# Side-chain chemistry at an antibody interface with KhpA

A binder for this site on the bacterial RNA-binding protein KhpA faces a mixed surface. Aliphatic side chains on helices and strands lie beside arginines, glutamates and a polar loop, so covering the nonpolar area also risks stripping water from charged groups.

Target sequence: MKDFVEYAVRALVDLPDEVSVEETVGEHEMAYRVKVHPTDLGKVIGRQGRTIQSLRGLLSGAAARQGKRGALELIEPPEGVPSGNGIAAS

Starting antibody Fv: VH: QVQLVQSGAEVKKPGSSVKVSCKASGYTFVYYVMSWVRQAPGQGLEWIGGITIISDEPNYNAKFQGRVTITVDKSTTTAYMELSSLRSEDTAVYFCARPRQLDFFSPLEVWGQGTTVTVSS VL: DIQMTQSPSSLSASVGDRVTITCKASQSIGVNLAWYQQKPGKAPKFLIYAANRLASGVPDRFSGSGSGTDFTLTISSLQPEDFATYFCQQYNSNSLTFGQGTKLEIK

Predicted structure:
């Protein structure tokens, strides 16, 4: 599933080389922590969140076939990426 | 310290509008959604809507569609919620809240202190 | 919208009691459920996410369980500071909804 998640996210964004996916597989869970460039966050989320919701739906269905819960978290990009942060400076 | 600080209490007449502010600090403002939730006296919590800040895309509860506008000022890390055509049933405490995750499909982790809006003749 | 129904609406308990509050979703939400504690005049405090995971700093006497449509919040040994109103909240859809609340009162 890691390769599927990574392929899908890379296809959605303008900066695919900034995509990283970490997989954690437990006895009952399959979890994916996704990072993208800040300018691509909106593309992964989509209007009304529909893009990220669809991706989570597919992941959840695939994990359920293995008897596990699927989870996908879109997490903060690494430090050093230019942005207007919550403190108003970048 | 992640913090959300809201504007002060408001008293409004029916038919008017109110605009509540929410100043964020201690985190990267543009990475997160900002949500707005209200609570009428003695009642439960009601999600009003939120905004994906990086893309400037609001998402409203259908109940409030047409009366609510959620905006941000990225330079001051401040979110705003404006509710128009006020009625007495809009009397409530209004909260801003930041989710745990970067999208709408998340619990609301950090809450502002609340802003009391009273609508009376 | 996904409707969230809590039971009971209120309950009285003594310090040291084991307390159970339930939350039912009108359709499956997987484990996309959070619990909040709210004291009068205060903002809600985030307690639990993913149905059973404790938020940072939450005492381990709180626990959550459930998946699909049926969820439970348990306080294993009630403390004086736990008298509050508790809300569940689903985040399975992009339109967040809360349960109506359960008021936990001192007996």
């Amino acid at each position: 599933m890691k390769d599927f998640v990574e392929y899908a996210v890379r296809a959605l964004v303008d900066l695919p080389d900034e995509v990283s996916v970490e997989e954690t597989v437990g006895e009952h869970e399959m979890a994916y922590r996704v990072k993208v460039h800040p300018t691509d966050l909106g593309k992964v989320i989509g209007r009304q969140g529909r893009t990220i919701q669809s991706l989570r739906g597919l992941l959840s269905g695939a994990a359920a076939r293995q008897g596990k819960r699927g989870a996908l978290e879109l997490i903060e990009p690494p430090e050093g990426v230019p942005s207007g942060n919550g403190i108003a400076a970048s | 310290q992640v913090q959300l600080v809201q504007s002060g209490a408001e008293v409004k007449k029916p038919g008017s509008s109110v605009k509540v502010s929410c100043k964020a600090s201690g985190y990267t403002f543009v990475y997160y959604v900002m949500s707005w939730v209200r609570q009428a006296p003695g009642q439960g919590l009601e999600w009003i809507g939120g905004i994906t800040i990086i893309s400037d895309e609001p998402n409203y509860n259908a109940k409030f569609q047409g009366r609510v506008t959620i905006t941000v000022d990225k330079s001051t890390t401040t979110a705003y919620m404006e509710l128009s055509s006020l009625r007495s049933e809009d009397t409530a405490v209004y909260f801003c809240a930041r989710p745990r995750q970067l999208d709408f499909f998340s619990p609301l982790e950090v809450w502002g202190q609340g802003t009391t809006v009273t609508v009376s003749s | 919208d996904i409707q969230m129904t809590q039971s009971p609406s209120s309950l009285s308990a003594s310090v040291g009691d084991r307390v159970t509050i339930t939350c039912k979703a009108s359709q499956s939400i997987g484990v996309n459920l959070a619990w909040y504690q709210q004291k009068p005049g205060k903002a809600p405090k985030f307690l639990i996410y993913a149905a059973n995971r404790l938020a940072s700093g939450v005492p381990d006497r709180f626990s959550g369980s459930g998946s699909g449509t049926d969820f439970t919040l348990t306080i294993s040994s009630l403390q004086p500071e736990d008298f509050a109103t508790y809300f569940c909240q689903q985040y399975n859809s992009n339109s967040l909804t809360f349960g109506q609340g359960t008021k936990l009162e001192i007996k």

Residues are numbered sequentially along each chain, and antibody residues are marked heavy or light. Each mutant is compared with the parent sequence, meaning the best design so far. All structures and outcomes reflect a computational prediction of the interface, not a laboratory measurement.

## 1. Light N52->D

The swap light N52->D, in CDR-L2, is predicted to improve binding. The asparagine only grazes target R69, whereas aspartate, similar in size but negatively charged, forms a salt bridge with it. Charge pairing is the likely cause, although the heavy chain also gains contacts with target L41, Q48 and E76. This mutant becomes the parent sequence.

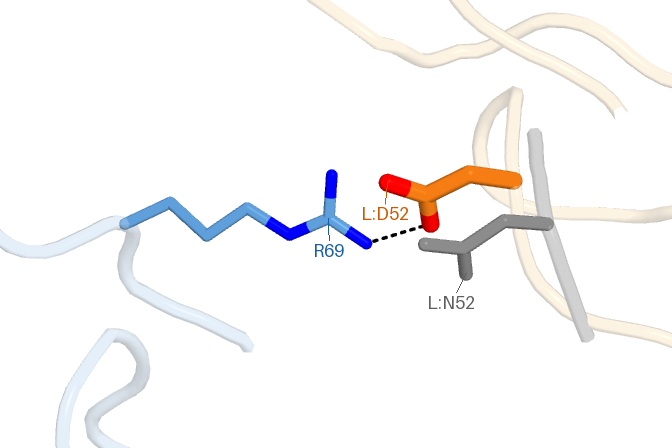
Light N52->D beside target R69, with the old side chain gray, the new one orange and the target blue. Dashes in these pictures mark polar contacts in a single prediction; the discussion ignores those that don't recur across predictions.

## 2. Heavy V30->Y and P58->Y

With heavy V30->Y in CDR-H1 and P58->Y in CDR-H2, predicted binding is essentially unchanged. Neither valine nor tyrosine at heavy 30 holds a steady contact, and heavy 58 stays at the fringe of target Q48. The pose shifts, but the added rings appear to find little to grip. The parent sequence is retained.

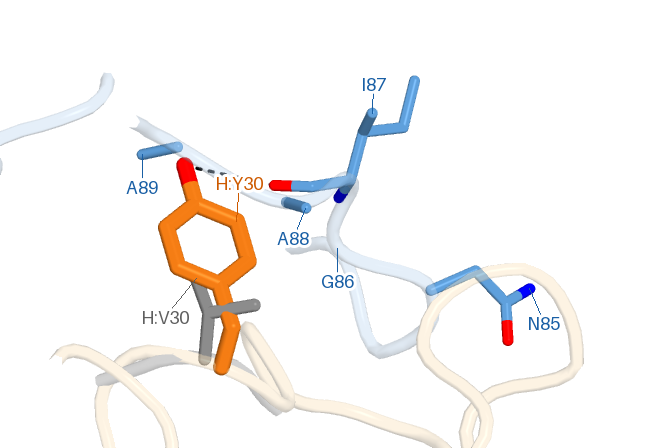
Heavy V30->Y with target residues N85 through A89.

## 3. Heavy N59->Q

Heavy N59->Q, in CDR-H2, comes out behind in the prediction and is dropped. The longer amide rests against target Q48, which asparagine hardly reaches, and further packing appears elsewhere. These contacts do not explain the decline.

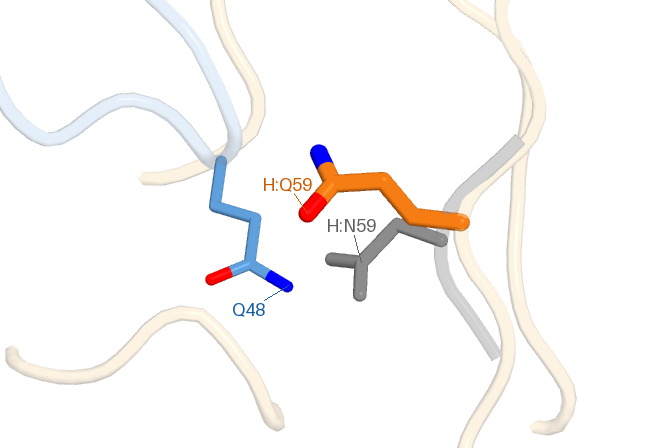
Heavy N59->Q beside target Q48.

## 4. Heavy Y31->A and F105->V

Together, heavy Y31->A in CDR-H1 and F105->V in CDR-H3 are predicted to impair binding. The tyrosine covers target P38, L41, E76 and P77, while alanine reaches only P77. The phenylalanine lies against target G49, I52 and Q53, while valine keeps only Q53. The pose also moves. Lost aromatic surface plausibly explains the cost, though the share of each swap is unknown. Neither is kept.

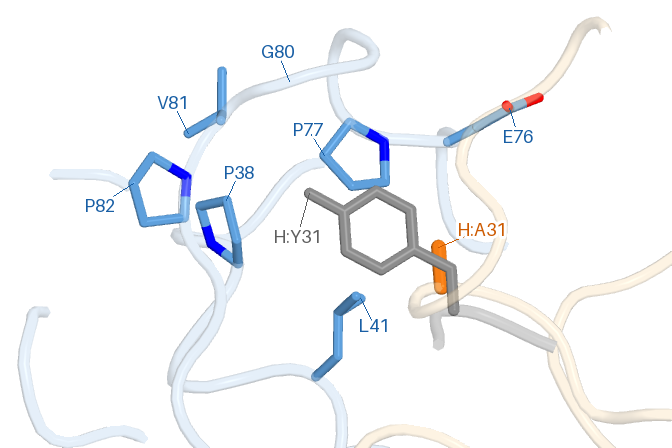
Heavy Y31->A with target residues including P38, L41, E76 and P77.

## 5. Heavy R100->G and L102->Q

For the CDR-H3 pair heavy R100->G and L102->Q, the predicted effect is strongly negative. Glycine gives up the salt bridge to target E73. In a shifted pose, glutamine still meets target L41 and L74, adds I45 and hydrogen-bonds to the L74 backbone, but it places a polar amide among aliphatic groups. Lost charge pairing, a looser loop and the cost of burying that amide could all contribute. The parent sequence stands.

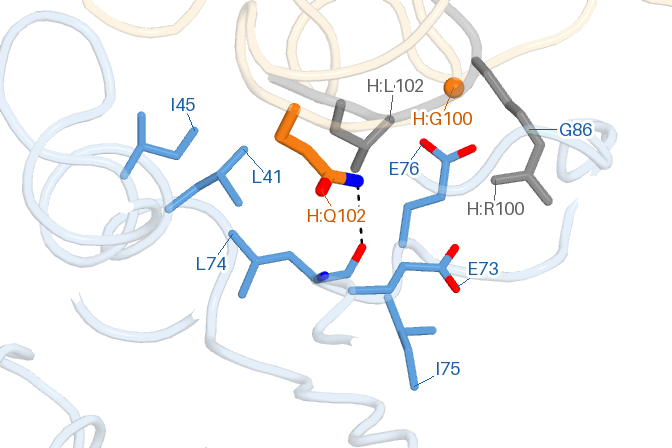
Heavy R100->G and L102->Q with target residues including L41, I45, E73 and L74.

## 6. Heavy Y32->W and L102->R

Combining heavy Y32->W in CDR-H1 with L102->R in CDR-H3 greatly reduces predicted binding. In the parent sequence, the tyrosine lies against target E76 and hydrogen-bonds to it, and the leucine meets target L41 and L74. The mutant cannot be placed reliably, so its contacts are unknown. Removing the hydroxyl and bringing charge to a nonpolar patch are both plausible liabilities. Both swaps are discarded.

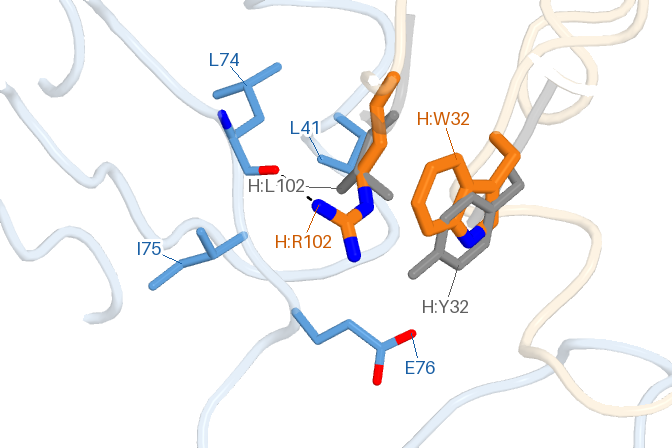
Heavy Y32->W and L102->R with target L41, L74, I75 and E76.

## 7. Heavy T28->Y and E57->Q

The mutant carrying heavy T28->Y in CDR-H1 and E57->Q in CDR-H2 is inferior by the score and is set aside. Heavy 28 trades a hydrogen bond to target E76 for packing against target I87. At heavy 57, glutamate lies along target R47 and hydrogen-bonds to the Q48 backbone, whereas glutamine merely brushes R47. Removing an acid near an arginine may be costly, but that swap is not isolated here.

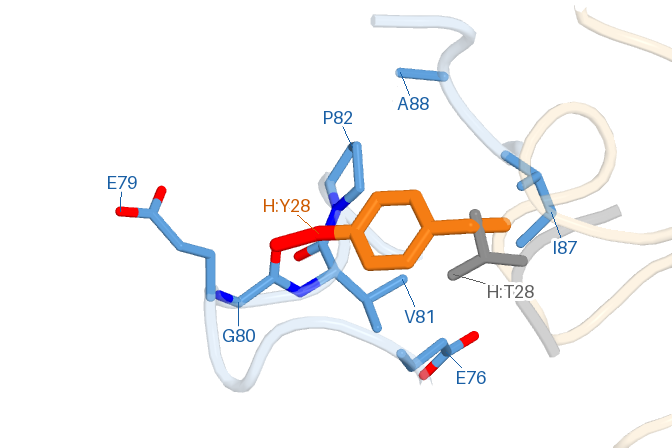
Heavy T28->Y with target residues including E76, E79 and I87.

## 8. Light V31->Y and N94->L

Light V31->Y in CDR-L1, paired with N94->L in CDR-L3, comes out ahead in the prediction. Tyrosine, like valine, sits against target R69, perhaps offering it a broader face. Leucine forfeits the asparagine's hydrogen bond to the target Q48 backbone. Elsewhere, heavy N59 and L102 gain packing, while heavy T28 loses its bond to target E76. This mixed exchange gives no clear explanation. Both swaps enter the parent sequence.

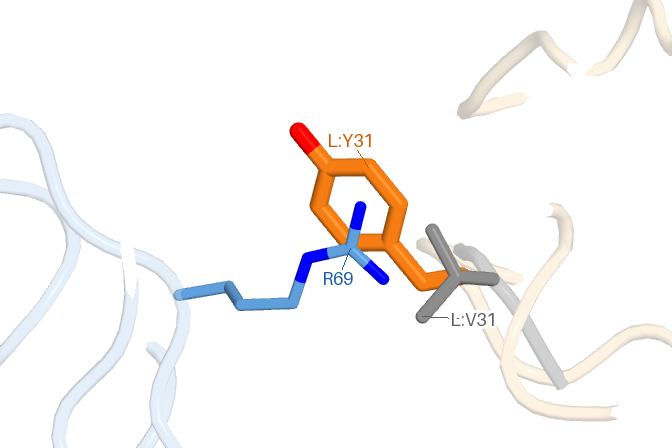
Light V31->Y beside target R69.

## 9. Heavy T52->L and E57->D

With heavy T52->L and E57->D, both in CDR-H2, predicted binding is improved. Leucine settles against target I45, which threonine scarcely reaches. Aspartate preserves the glutamate's contacts and adds a salt bridge to target R47, along with packing and further hydrogen bonding at Q48. As the pose adjusts, heavy P58, N59 and F104 also make new contacts with target Q48. The shorter acid may let this target loop sit closer, though the gain belongs to the pair. Both swaps are carried forward.

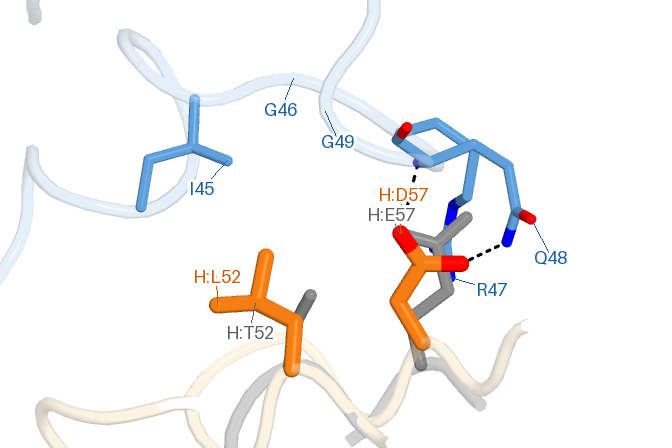
Heavy T52->L and E57->D with target residues I45 through G49.

## 10. Heavy L102->H

On its own, heavy L102->H in CDR-H3 is predicted to impair binding. Leucine spans target L41, L74 and E76, but histidine retains only L74, and heavy Y32 loses its packing against target E76. A flat, polar ring seems a poorer match for this patch than an aliphatic side chain. Leucine stays.

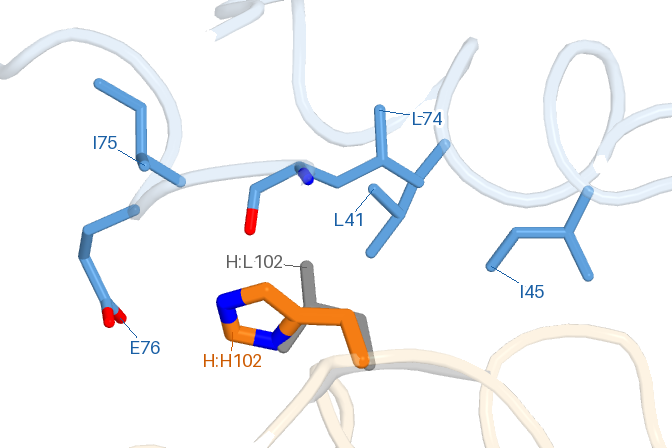
Heavy L102->H with target L41, I45, L74, I75 and E76.

## 11. Heavy L52->P

The predicted effect of heavy L52->P, in CDR-H2, is negative. Contact with target I45 disappears, the pose moves, and heavy D57 no longer lies against target R47 and Q48. Proline probably lacks the reach of leucine and may also distort the loop. New CDR-H3 hydrogen bonds to the target L74 backbone evidently fail to compensate, and the swap is not kept.

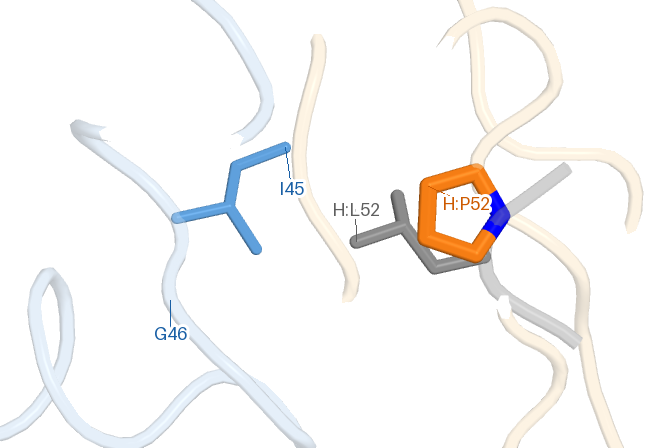
Heavy L52->P beside target I45 and G46.

## 12. Heavy D103->M and F105->W

Predicted binding is reduced by heavy D103->M and F105->W in CDR-H3. Aspartate contacts target I45 and I52 and forms a salt bridge with R56. In an altered pose, methionine touches target I52 and R56 but cannot pair with the charge. Tryptophan meets target G49 and Q53 just as phenylalanine does. The missing salt bridge is thus the likelier cause, although the larger ring cannot be excluded. The parent sequence remains.

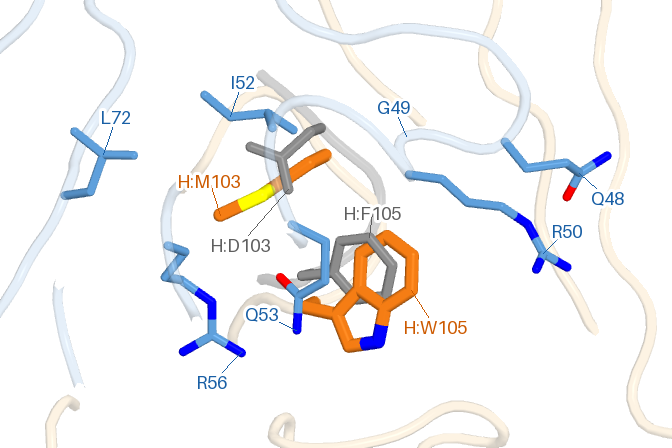
Heavy D103->M and F105->W with target residues including G49, I52, Q53 and R56.

## 13. Heavy T28->N

Heavy T28->N, in CDR-H1, comes out about level in the prediction. Threonine only skims target E76, E79 and S90, while asparagine rests on E76 and hydrogen-bonds to it. Neighboring heavy residues also engage the target's C-terminal tail. Such peripheral contacts may repay little more than they cost in lost hydration and mobility. The swap is not adopted.

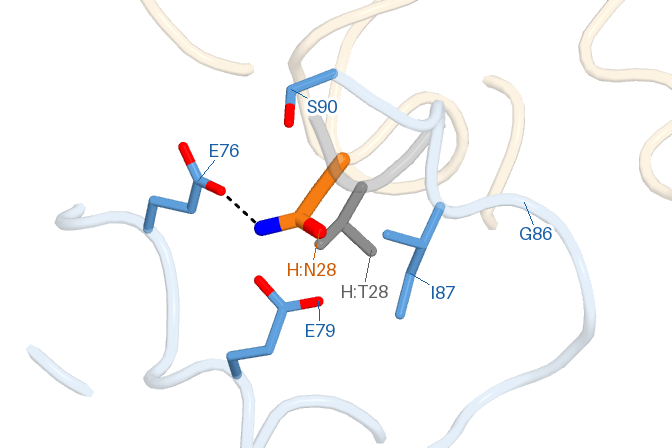
Heavy T28->N with target E76, E79, G86, I87 and S90.

## 14. Heavy S55->Q and D57->K

The CDR-H2 swaps heavy S55->Q and D57->K fall far behind in the prediction. Glutamine gains packing against target G42, but lysine keeps none of the aspartate's contacts with target R47 and Q48. The pose changes, and heavy P58 and N59 lose their hydrogen bonds to target Q48. Repulsion between the lysine and target R47 probably unravels this network, though the glutamine may contribute. Neither swap is retained.

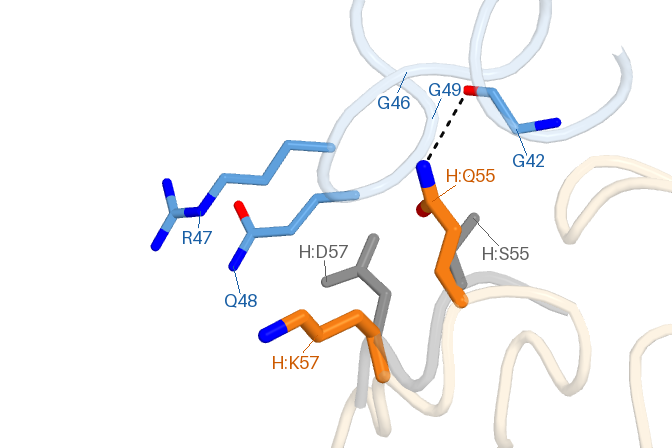
Heavy S55->Q and D57->K with target G42 and G46 through G49.

## 15. Heavy Y31->D

Heavy Y31->D, in CDR-H1, is predicted to impair binding. The ring's packing across target P38, L41, E76 and P77 gives way to a carboxylate near the like-charged E76. The pose shifts, and several CDR-H2 hydrogen bonds to target Q48 are lost. Both the missing surface and charge repulsion are likely to matter. The parent sequence keeps its tyrosine.

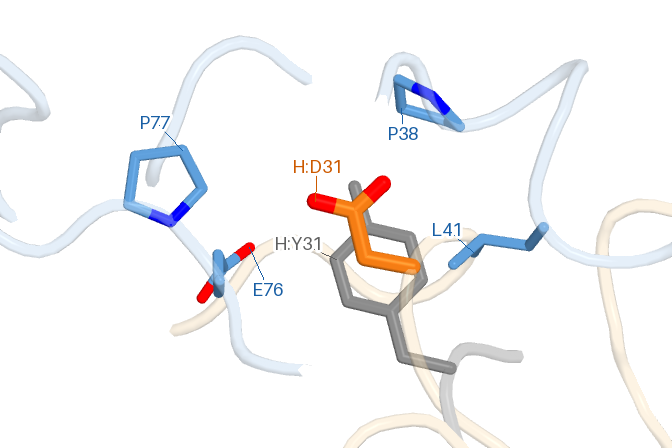
Heavy Y31->D with target P38, L41, E76 and P77.

## 16. Heavy L102->P and light Y31->S

Heavy L102->P in CDR-H3 and light Y31->S in CDR-L1 leave predicted binding about the same. Proline loses target E76 but maintains nonpolar contact with L41 and L74. Serine replaces packing against target R69 with a hydrogen bond. In the shifted pose, heavy T28 and Q101 gain contacts while heavy Y31 and Y32 lose some. Each swap may be tolerated, or their effects may cancel. The parent sequence is left as it is.

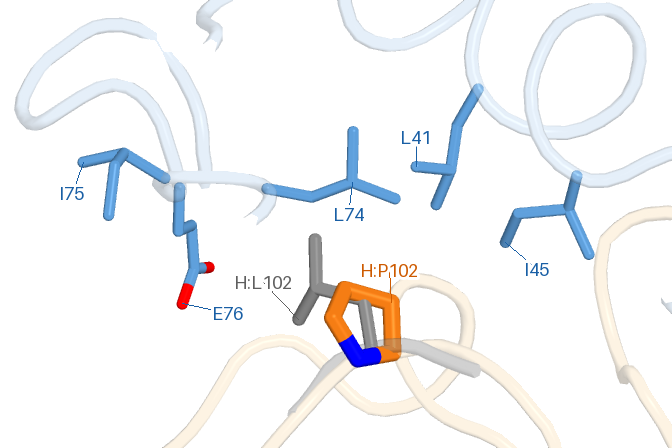
Heavy L102->P with target L41, I45, L74, I75 and E76.

## The resulting design and what the site favors

The best design overall carries light V31->Y, N52->D and N94->L with heavy T52->L and E57->D. It comes out far ahead of the start in the prediction, and its interface is modelled with confidence.

Final sequence: VH: QVQLVQSGAEVKKPGSSVKVSCKASGYTFVYYVMSWVRQAPGQGLEWIGGILIISDDPNYNAKFQGRVTITVDKSTTTAYMELSSLRSEDTAVYFCARPRQLDFFSPLEVWGQGTTVTVSS VL: DIQMTQSPSSLSASVGDRVTITCKASQSIGYNLAWYQQKPGKAPKFLIYAADRLASGVPDRFSGSGSGTDFTLTISSLQPEDFATYFCQQYNSLSLTFGQGTKLEIK

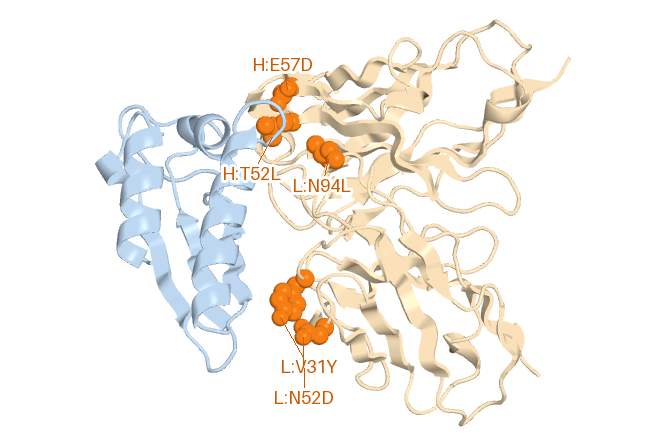
The whole final complex, with the target pale blue, the binder pale orange and side chains that differ from the start as orange spheres.

The predictions favor acids opposite the target's arginines: light D52 at target R69, heavy D57 at target R47 and heavy D103 at target R56. Only the first is tested by a single swap. Heavy D57 also joins heavy N59 and the P58 backbone in hydrogen bonding to target Q48. Conversely, heavy R100 and light R53 pair with target E73 and E29, respectively, though their separate contributions are unknown.

For packing, the predictions favor an aromatic ring at heavy 31 over target P38, L41 and P77, an aliphatic side chain at heavy 52 long enough to reach target I45, and a nonpolar residue at heavy 102 against target L41 and L74. Leucine suits heavy 102, and proline is tolerated in the one pairing tried. Heavy Y32 and F105 extend the interface to target E76 and Q53.

The predictions disfavor like charges near target R47 or E76, polar or charged residues at heavy 102, proline at heavy 52, and trimming the rings of heavy Y31 and F105 together. Added contact alone, as with asparagine at heavy 28 or glutamine at heavy 59, brings no predicted gain. The favored binder matches the site's charges while keeping its aliphatic patch covered by nonpolar side chains.